# Reshaping a nanobody interface with a Catonella glutaredoxin domain

The starting design is a nanobody that meets its target, a glutaredoxin domain-containing protein from Catonella, through all three of its binding loops, the CDRs. Every structure and binding outcome described here is computed rather than measured.

Target sequence: MITIYGSAMCPDCQNCKYNFDKYGVEYKFLDVHTNLQYLKEFLYHRDTNPVFDRLKKVYDICYPACIDEDGTVFTDWETYLRNKGLEPVYLA

Starting nanobody: DVQLVESGGGLVQPGGSLRLSCAASGRTGSILGMGWFRQAPGKEREFVVAILWDGSTYDAVSLEGRFTISRDNAKNTVYLQINSLRPEDTAVYYCASSRRDNVYVFEEEDLLDYWGQGTLVTVSS

Predicted starting complex, target first:
Amino acid sequence: MITIYGSAMCPDCQNCKYNFDKYGVEYKFLDVHTNLQYLKEFLYHRDTNPVFDRLKKVYDICYPACIDEDGTVFTDWETYLRNKGLEPVYLA
Amino acid sequence: DVQLVESGGGLVQPGGSLRLSCAASGRTGSILGMGWFRQAPGKEREFVVAILWDGSTYDAVSLEGRFTISRDNAKNTVYLQINSLRPEDTAVYYCASSRRDNVYVFEEEDLLDYWGQGTLVTVSS
């Protein structure tokens, strides 16, 4: 099960969830705007994982932040799917 | 994949105006922003202007507002209006797209997902 920190208002988060639902990827979505503990957990990952370093340089919020069961942190959910042979689809 | 095709380049007189187009095709639902870059002979490619999916825009400060981006809301086409053309505006103009909802990614070319082939604008001296 993948833990996803993000926002229901973020288009990239919306597309990520749509694809994970479509392809049966098990996940838990934590909307950081609804819960301060989720926000603190998100900030820990955003501020300690180098995967976000280039994005932080351009003031990106860095949504979605995805944490796999083995602790692997990623934000490029499209590449995650393609590595499994699954092609991303996008909301109109 | 997304394909970007620029058009509208050509030879213009100083003080004139030109409108460039960039048409996106393929998996265009991934596009959350589009922008324009240019590369003058012998120089590094530089950012010009970008527009996000919600219509917000971001200009390079050094270009003094002479460059305006707009978008066809039903089509994945953006336009670059170039006004008060100067000889130093001579360049190949490139379109690029981003899957990130963030105008500042246009300051980091490595974060942009797709690029067009470019269209040449020549301003006579």
């Amino acid at each position: 099960m993948i833990t996803i920190y993000g926002s229901a208002m973020c288009p990239d988060c919306q597309n990520c969830k749509y694809n994970f639902d479509k392809y049966g990827v098990e996940y838990k979505f934590l909307d950081v705007h609804t819960n301060l503990q989720y926000l603190k957990e998100f900030l820990y990952h955003r501020d300690t994982n180098p995967v976000f370093d280039r994005l932080k340089k351009v003031y990106d919020i860095c949504y979605p932040a995805c944490i796999d069961e083995d602790g692997t942190v990623f934000t490029d959910w499209e590449t995650y799917l393609r590595n499994k042979g699954l092609e991303p689809v996008y909301l109109a | 994949d997304v394909q970007l095709v620029e058009s509208g380049g050509g030879l213009v007189q100083p003080g004139g105006s030109l409108r460039l187009s960039c048409a996106a095709s393929g998996r265009t639902g991934s596009i959350l922003g589009m922008g324009w870059f240019r590369q003058a002979p012998g120089k590094e490619r530089e950012f010009v202007v970008a527009i996000l999916w919600d219509g917000s825009t971001y200009d390079a400060v050094s270009l003094e507002g002479r460059f305006t981006i707009s978008r066809d809301n039903a089509k994945n086409t953006v336009y670059l209006q170039i006004n008060s053309l100067r000889p130093e505006d001579t360049a190949v103009y490139y379109c690029a797209s981003s899957r990130r909802d963030n105008v500042y990614v246009f300051e980091e070319e490595d974060l942009l997902d797709y690029w067009g082939q470019g269209t040449l604008v020549t301003v006579s001296s």

Residues are numbered sequentially along each chain, without an antibody numbering scheme. In CDR1, the nanobody's R27 forms a salt bridge with target E87 and a hydrogen bond to the P88 backbone, while lying near the like-charged R82. Its S30 rests against target Y90, and L32 joins W53 of CDR2 on target P11.

CDR3 supplies the rest. Its R99, R100 and D110 form salt bridges with target E78, D60 and R54 respectively, and R100 also leans on target L55. The nanobody's N102 hydrogen-bonds to target D60 and the V58 backbone. Its Y104, E108 and L111 gather around V58, with Y104 also reaching target Y59.

Each step applies several nanobody substitutions to the working design, the best so far, and is judged against it.

## Step 1: R27D, D101N and L111F

Together, R27D, D101N and L111F are predicted to strengthen binding. Where L111 touches only target V58, the larger F111 ring also covers R54 and L55, a helical patch whose hydrocarbon surface suits an aromatic group. D27 gives up the arginine's bonds to target E87 and P88, but removes a positive charge near R82 and settles against Y90. N101 loses a faint contact with target P11.

Broader packing and reduced repulsion are both plausible explanations, and this step cannot separate them. All three substitutions enter the working design.

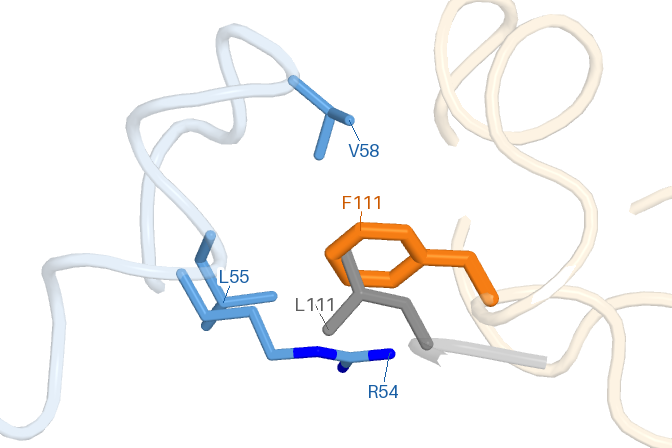
L111F beside target R54, L55 and V58, with the old side chain gray, the new one orange and target residues blue. Dashes in these pictures mark polar contacts in a single prediction; the description keeps to bonds found in a majority of the models.

## Step 2: L32R, N102Y and Y104S

Per the model, binding after L32R, N102Y and Y104S moves sharply downward. No reliable pose emerges, so only the old contacts can guide an explanation. Arginine brings a charge to where leucine meets the nonpolar target P11, tyrosine replaces a compact hydrogen-bonding residue beside target D60, and serine removes the ring covering V58 and Y59. Any of these could be costly, and none is kept.

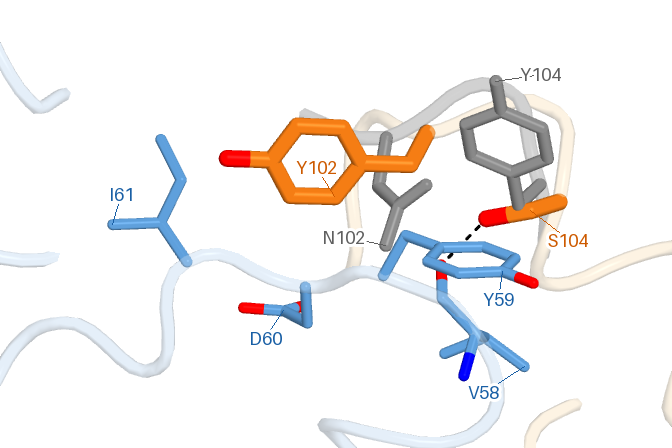
N102Y and Y104S with target V58, Y59, D60 and I61.

## Step 3: R99K, N102S and E108Y

The R99K, N102S and E108Y variant is predicted to perform on par with the working design. K99 preserves the salt bridge to target E78 without arginine's close approach to R82. S102 keeps the hydrogen bond to the target V58 backbone, though it now merely touches D60, and Y108 lies against V58 as the glutamate does. The main contacts survive, which fits the outcome. The working design stays as it is.

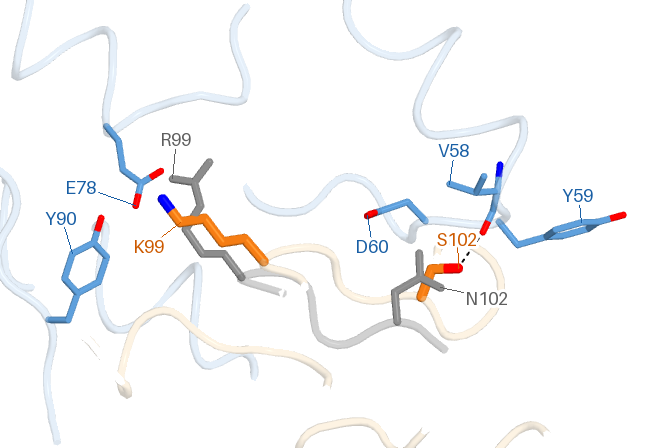
N102S and R99K with target V58, Y59, D60, E78 and Y90.

## Step 4: D27R, R99K and N102S

Carrying D27R, R99K and N102S, the modelled complex appears less stable than with the working design. K99 and S102 again hold target E78 and the V58 backbone. R27 regains its salt bridge to target E87, but also its proximity to R82.

Step 3 shares two of these substitutions, so suspicion falls on D27R, although E108Y also differs between the variants. An added salt bridge may not pay when a like charge sits nearby. The variant is set aside.

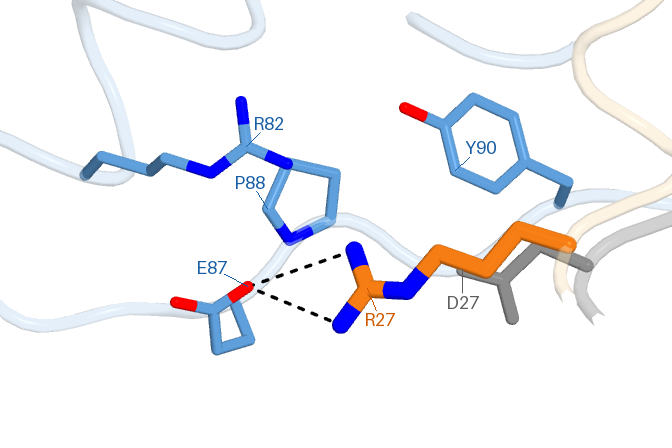
D27R with target R82, E87, P88 and Y90.

## Step 5: R99I, R100Y and D110K

The combination of R99I, R100Y and D110K is a large predicted loss for binding, and its placement is uncertain. The two arginines form salt bridges with target E78 and D60, which neither isoleucine nor tyrosine can reproduce. K110 also introduces a positive charge where the nanobody backbone bonds to target R54. The charge changes may be responsible, but no single one can be blamed, and all are dropped.

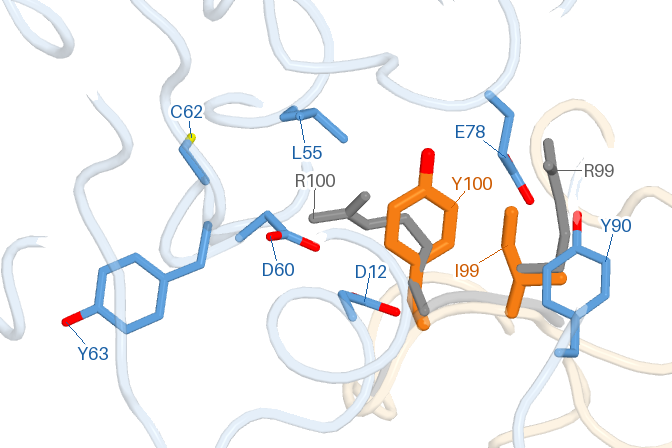
R100Y and R99I, with the variant laid onto the earlier design's pose, beside target D12, L55, D60, Y63 and E78.

## Step 6: S30D, R99Y and R100K

Our calculations indicate that S30D, R99Y and R100K strongly disfavor complex formation. The variant finds no convincing pose. Lysine conserves the charge at position 100, but Y99 cannot form a salt bridge with target E78, and D30 places a carboxylate where serine meets the target Y90 ring. Losing the positive charge at 99 is a feature shared with step 5. Nothing is carried forward.

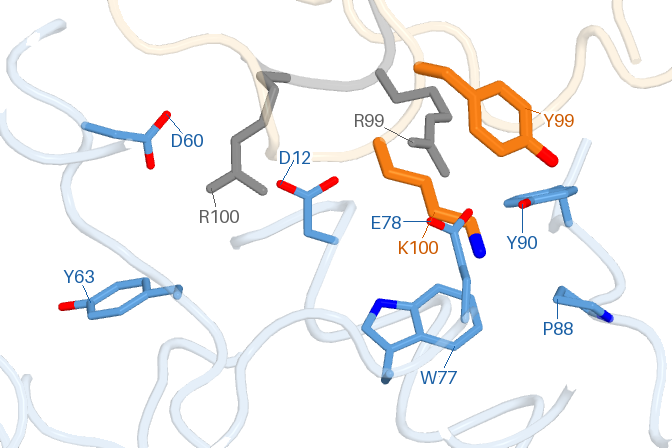
R100K and R99Y, with the variant laid onto the earlier design's pose, beside target D12, D60, Y63, E78 and Y90.

## Step 7: G29L, R99N and F111Y

G29L, R99N and F111Y are predicted to weaken binding. L29 reaches target A92, whereas glycine only grazes N15, Y90 and L91. The shorter, neutral N99 loses target E78 and finds no lasting partner. Y111 gains a hydrogen bond to the target R54 backbone but leaves L55. The new contacts apparently fail to repay the lost ones, and the working design stands.

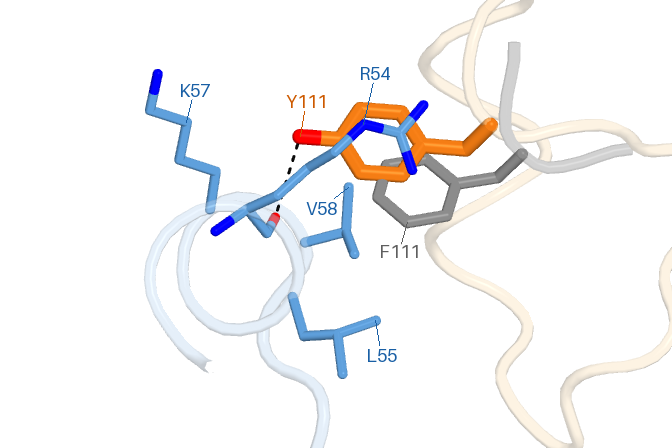
F111Y with target R54, L55, K57 and V58.

## Step 8: L32I, Y104D and D110G

Computed binding falls steeply after L32I, Y104D and D110G, and no dependable pose is found. Isoleucine is a conservative replacement beside target P11. Aspartate, however, puts a small charged group where a ring covers target V58 and Y59, and glycine may loosen the stretch of backbone that bonds to target R54. These two are the likelier causes. The set is discarded.

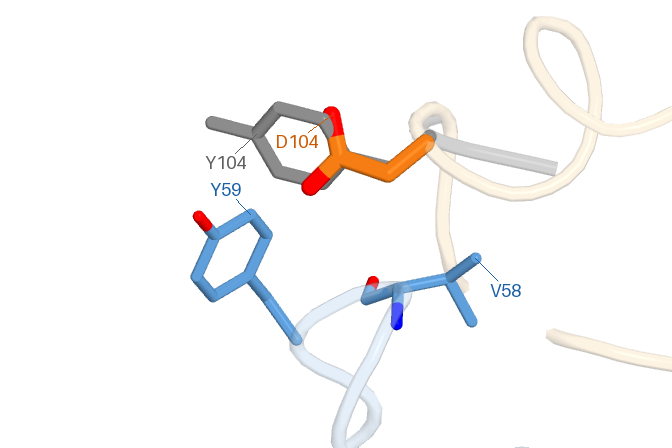
Y104D with target V58 and Y59.

## Step 9: D27L, G29I and F111L

The D27L, G29I and F111L variant performs far worse than the working design in the model, with no trustworthy placement. Position 111 returns to leucine, which reaches only target V58 in the starting design. Since that design does adopt a pose, the CDR1 changes probably contribute: two branched hydrophobic residues near target Y90 could crowd or reshape the loop. None is retained.

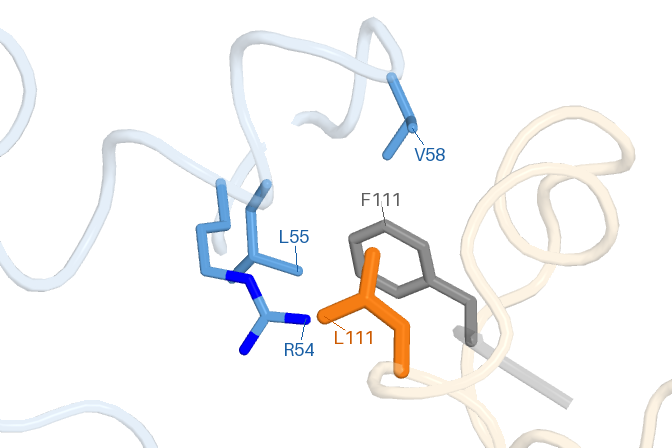
F111L with target R54, L55 and V58.

## Step 10: D27L, Y104W and F111T

With D27L, Y104W and F111T, the predicted complex appears much less stable, and its geometry is unresolved. Tryptophan keeps an aromatic ring available for target V58 and Y59, but threonine is probably too small to span R54, L55 and V58. As in step 9, leucine beside target Y90 accompanies removal of the F111 ring, so their effects remain entangled. The working design is unchanged.

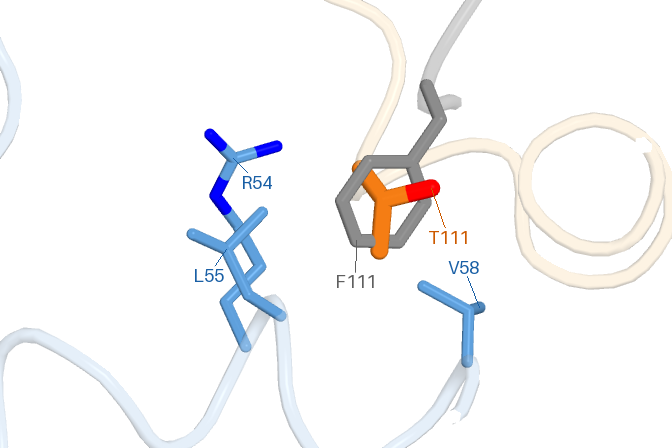
F111T with target R54, L55 and V58.

## Step 11: D27Y, L32W and D110E

D27Y, L32W and D110E amount to a loss for predicted binding. Y27 still meets target Y90 and W32 still meets P11, but the nanobody's W53 loses its own contact with P11. The bulky new ring may displace it. E110 only brushes target R54, and the backbone hydrogen bond there disappears. These larger side chains gain no new partners and are not kept.

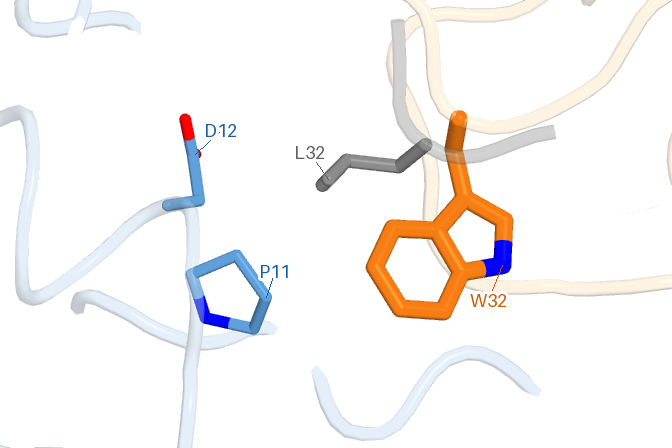
L32W with target P11 and D12.

## Step 12: S30Y, N102H and F111Y

The calculations suggest that S30Y, N102H and F111Y heavily disfavor the complex, leaving no credible pose. Rings replace small polar residues beside target Y90 and beside V58 and D60. Y111 is compatible with a pose in step 7, so crowding at position 30 or 102 is a reasonable suspicion. The variant is dropped.

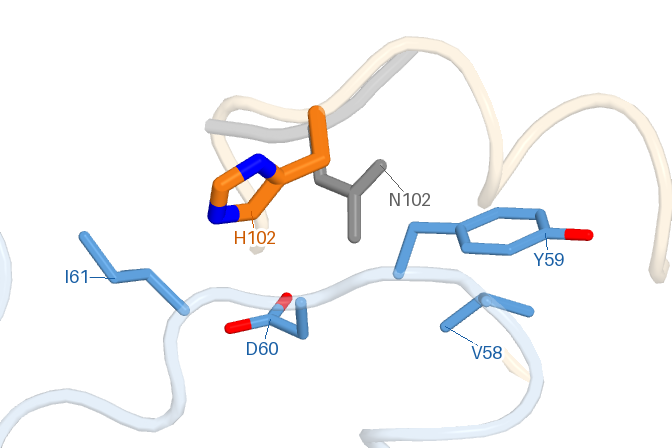
N102H, with the variant laid onto the earlier design's pose, beside target V58, Y59, D60 and I61.

## Step 13: R99K, V103I and Y104W

R99K, V103I and Y104W strengthen predicted binding. K99 keeps the salt bridge to target E78 and remains near R82, W104 covers target V58 and Y59 as tyrosine does, and position 103 has no persistent contact before or after. The broader tryptophan ring may fit better, but the contacts do not explain the gain.

All three join the working design. Y104W also appears in step 10, showing that a poor combination can contain an acceptable substitution.

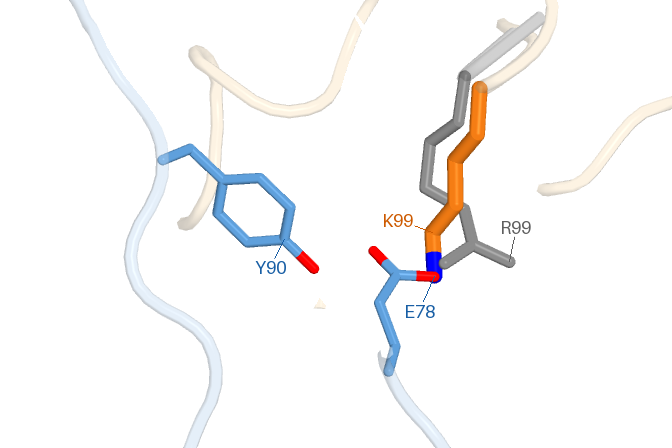
R99K with target E78 and Y90.

## Step 14: K99R, W104Y and F111L

In the model, binding after K99R, W104Y and F111L moves downward. The restored R99 and Y104 keep the same target partners, whereas L111 holds only V58 and releases R54 and L55. Elsewhere, the nanobody's W53 leaves target P11, and R100 loses a salt bridge it has acquired with target D12. This is consistent with a benefit from F111, without isolating it. The reversions are rejected.

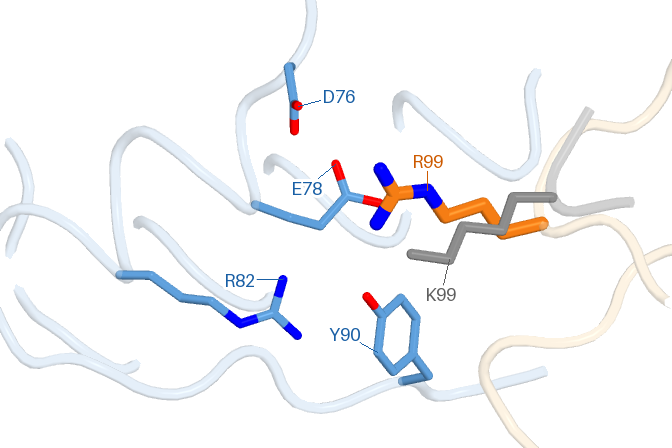
K99R with target D76, E78, R82 and Y90.

## Step 15: L32I, N102G and F111W

The L32I, N102G and F111W variant is computed to perform about as well as the working design. I32 maintains contact with target P11, and W111 spans the same three target residues as phenylalanine. G102 has no side chain for hydrogen bonding, but bonds to target D60 through its backbone. Each position thus seems to keep much of its role. With no clear gain, the working design stays.

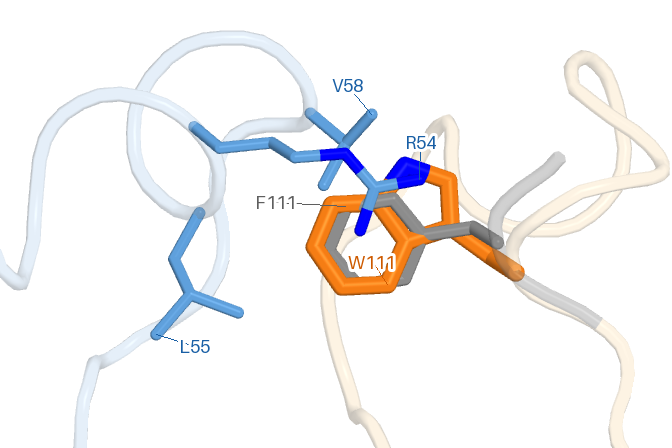
F111W with target R54, L55 and V58.

## Step 16: Y58K, R100Y and N102S

Carrying Y58K, R100Y and N102S, the modelled complex appears more stable. The nanobody's position 58, in CDR2, makes no regular contact with either side chain. Y100 stays against target L55 but surrenders arginine's salt bridges to D12 and D60 and its hydrogen bond to the Y63 backbone. S102 keeps only the bond to the target V58 backbone.

Around them, the interface shifts. The nanobody's W53 extends onto target M9 and C10, and its G29 backbone bonds to target N15, while W104 leaves V58 and D110 loses its bond to R54. The N101 backbone now bonds to target D60 and I61. This rearrangement may outweigh the lost salt bridges, and all three substitutions are carried forward.

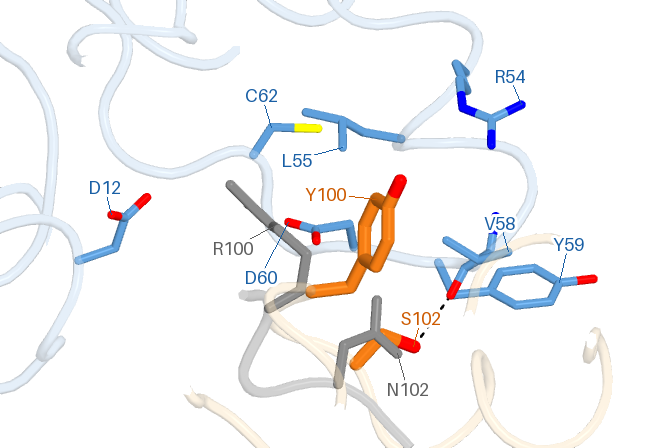
R100Y and N102S with target D12, R54, L55, V58, Y59, D60 and C62.

## Step 17: L32G, W53T and Y100R

L32G, W53T and Y100R are a major loss for predicted binding. G32 and T53 no longer reach the target, leaving M9, C10 and P11 without their hydrophobic cover. R100 recovers both salt bridges and its bond to target Y63, while N101 loses its hold on D60 and I61. Arginine at 100 is compatible with earlier working designs, so stripping the P11 patch probably explains much of the drop. The variant is not kept.

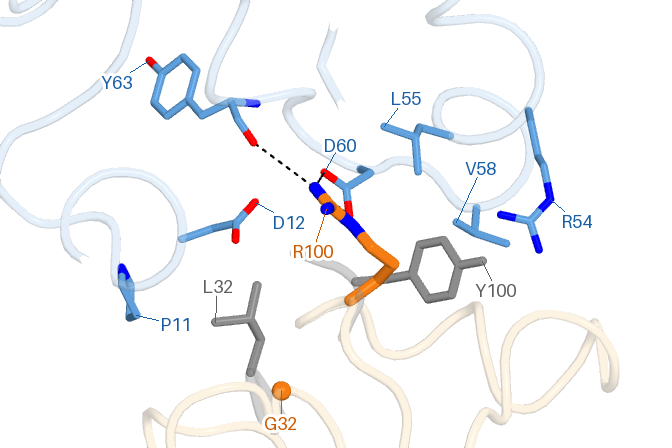
Y100R and L32G with target P11, D12, R54, L55, V58, D60 and Y63.

## The final design

The best design is that of step 16. It carries R27D, Y58K, R99K, R100Y, D101N, N102S, V103I, Y104W and L111F, and is predicted to bind far better than the starting design, with a confidently modelled interface.

Final nanobody: DVQLVESGGGLVQPGGSLRLSCAASGDTGSILGMGWFRQAPGKEREFVVAILWDGSTKDAVSLEGRFTISRDNAKNTVYLQINSLRPEDTAVYYCASSKYNSIWVFEEEDFLDYWGQGTLVTVSS

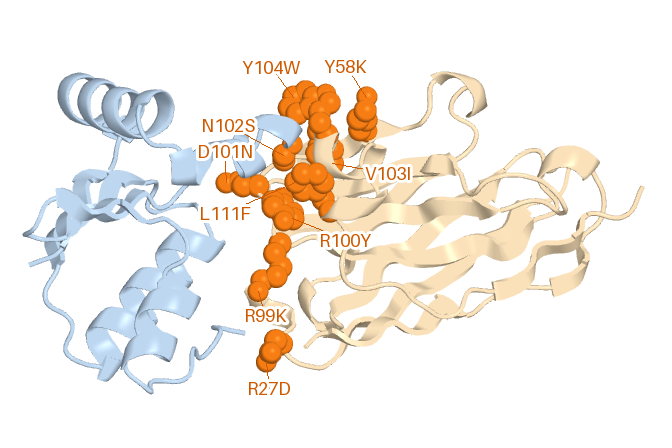
The whole final complex, with the target pale blue, the nanobody pale orange and side chains that differ from the start as orange spheres.

## What this target asks of a binder

The predictions favor hydrophobic cover on two target patches. Over M9, C10 and P11, they favor the nanobody's W53 alongside leucine or isoleucine at 32. Over R54, L55, V58 and Y59, they favor phenylalanine or tryptophan at 111 and an aromatic ring at 104, supported by V105 and E108.

Among polar contacts, they favor a positive residue at 99 facing target E78, and a small residue at 102 that can hydrogen-bond near target V58 and D60. Position 100 accommodates arginine or tyrosine against target L55, with tyrosine accompanied by backbone bonds from N101 to target D60 and I61. Near target Y90 and N15, they favor the compact D27, G29 and S30.

The predictions argue against removing the charge at 99, shrinking the side chains at 53, 104 or 111, placing rings at 102, and putting arginine at 27 near target R82. Because every substitution is tested in company, these preferences remain inferences from combinations.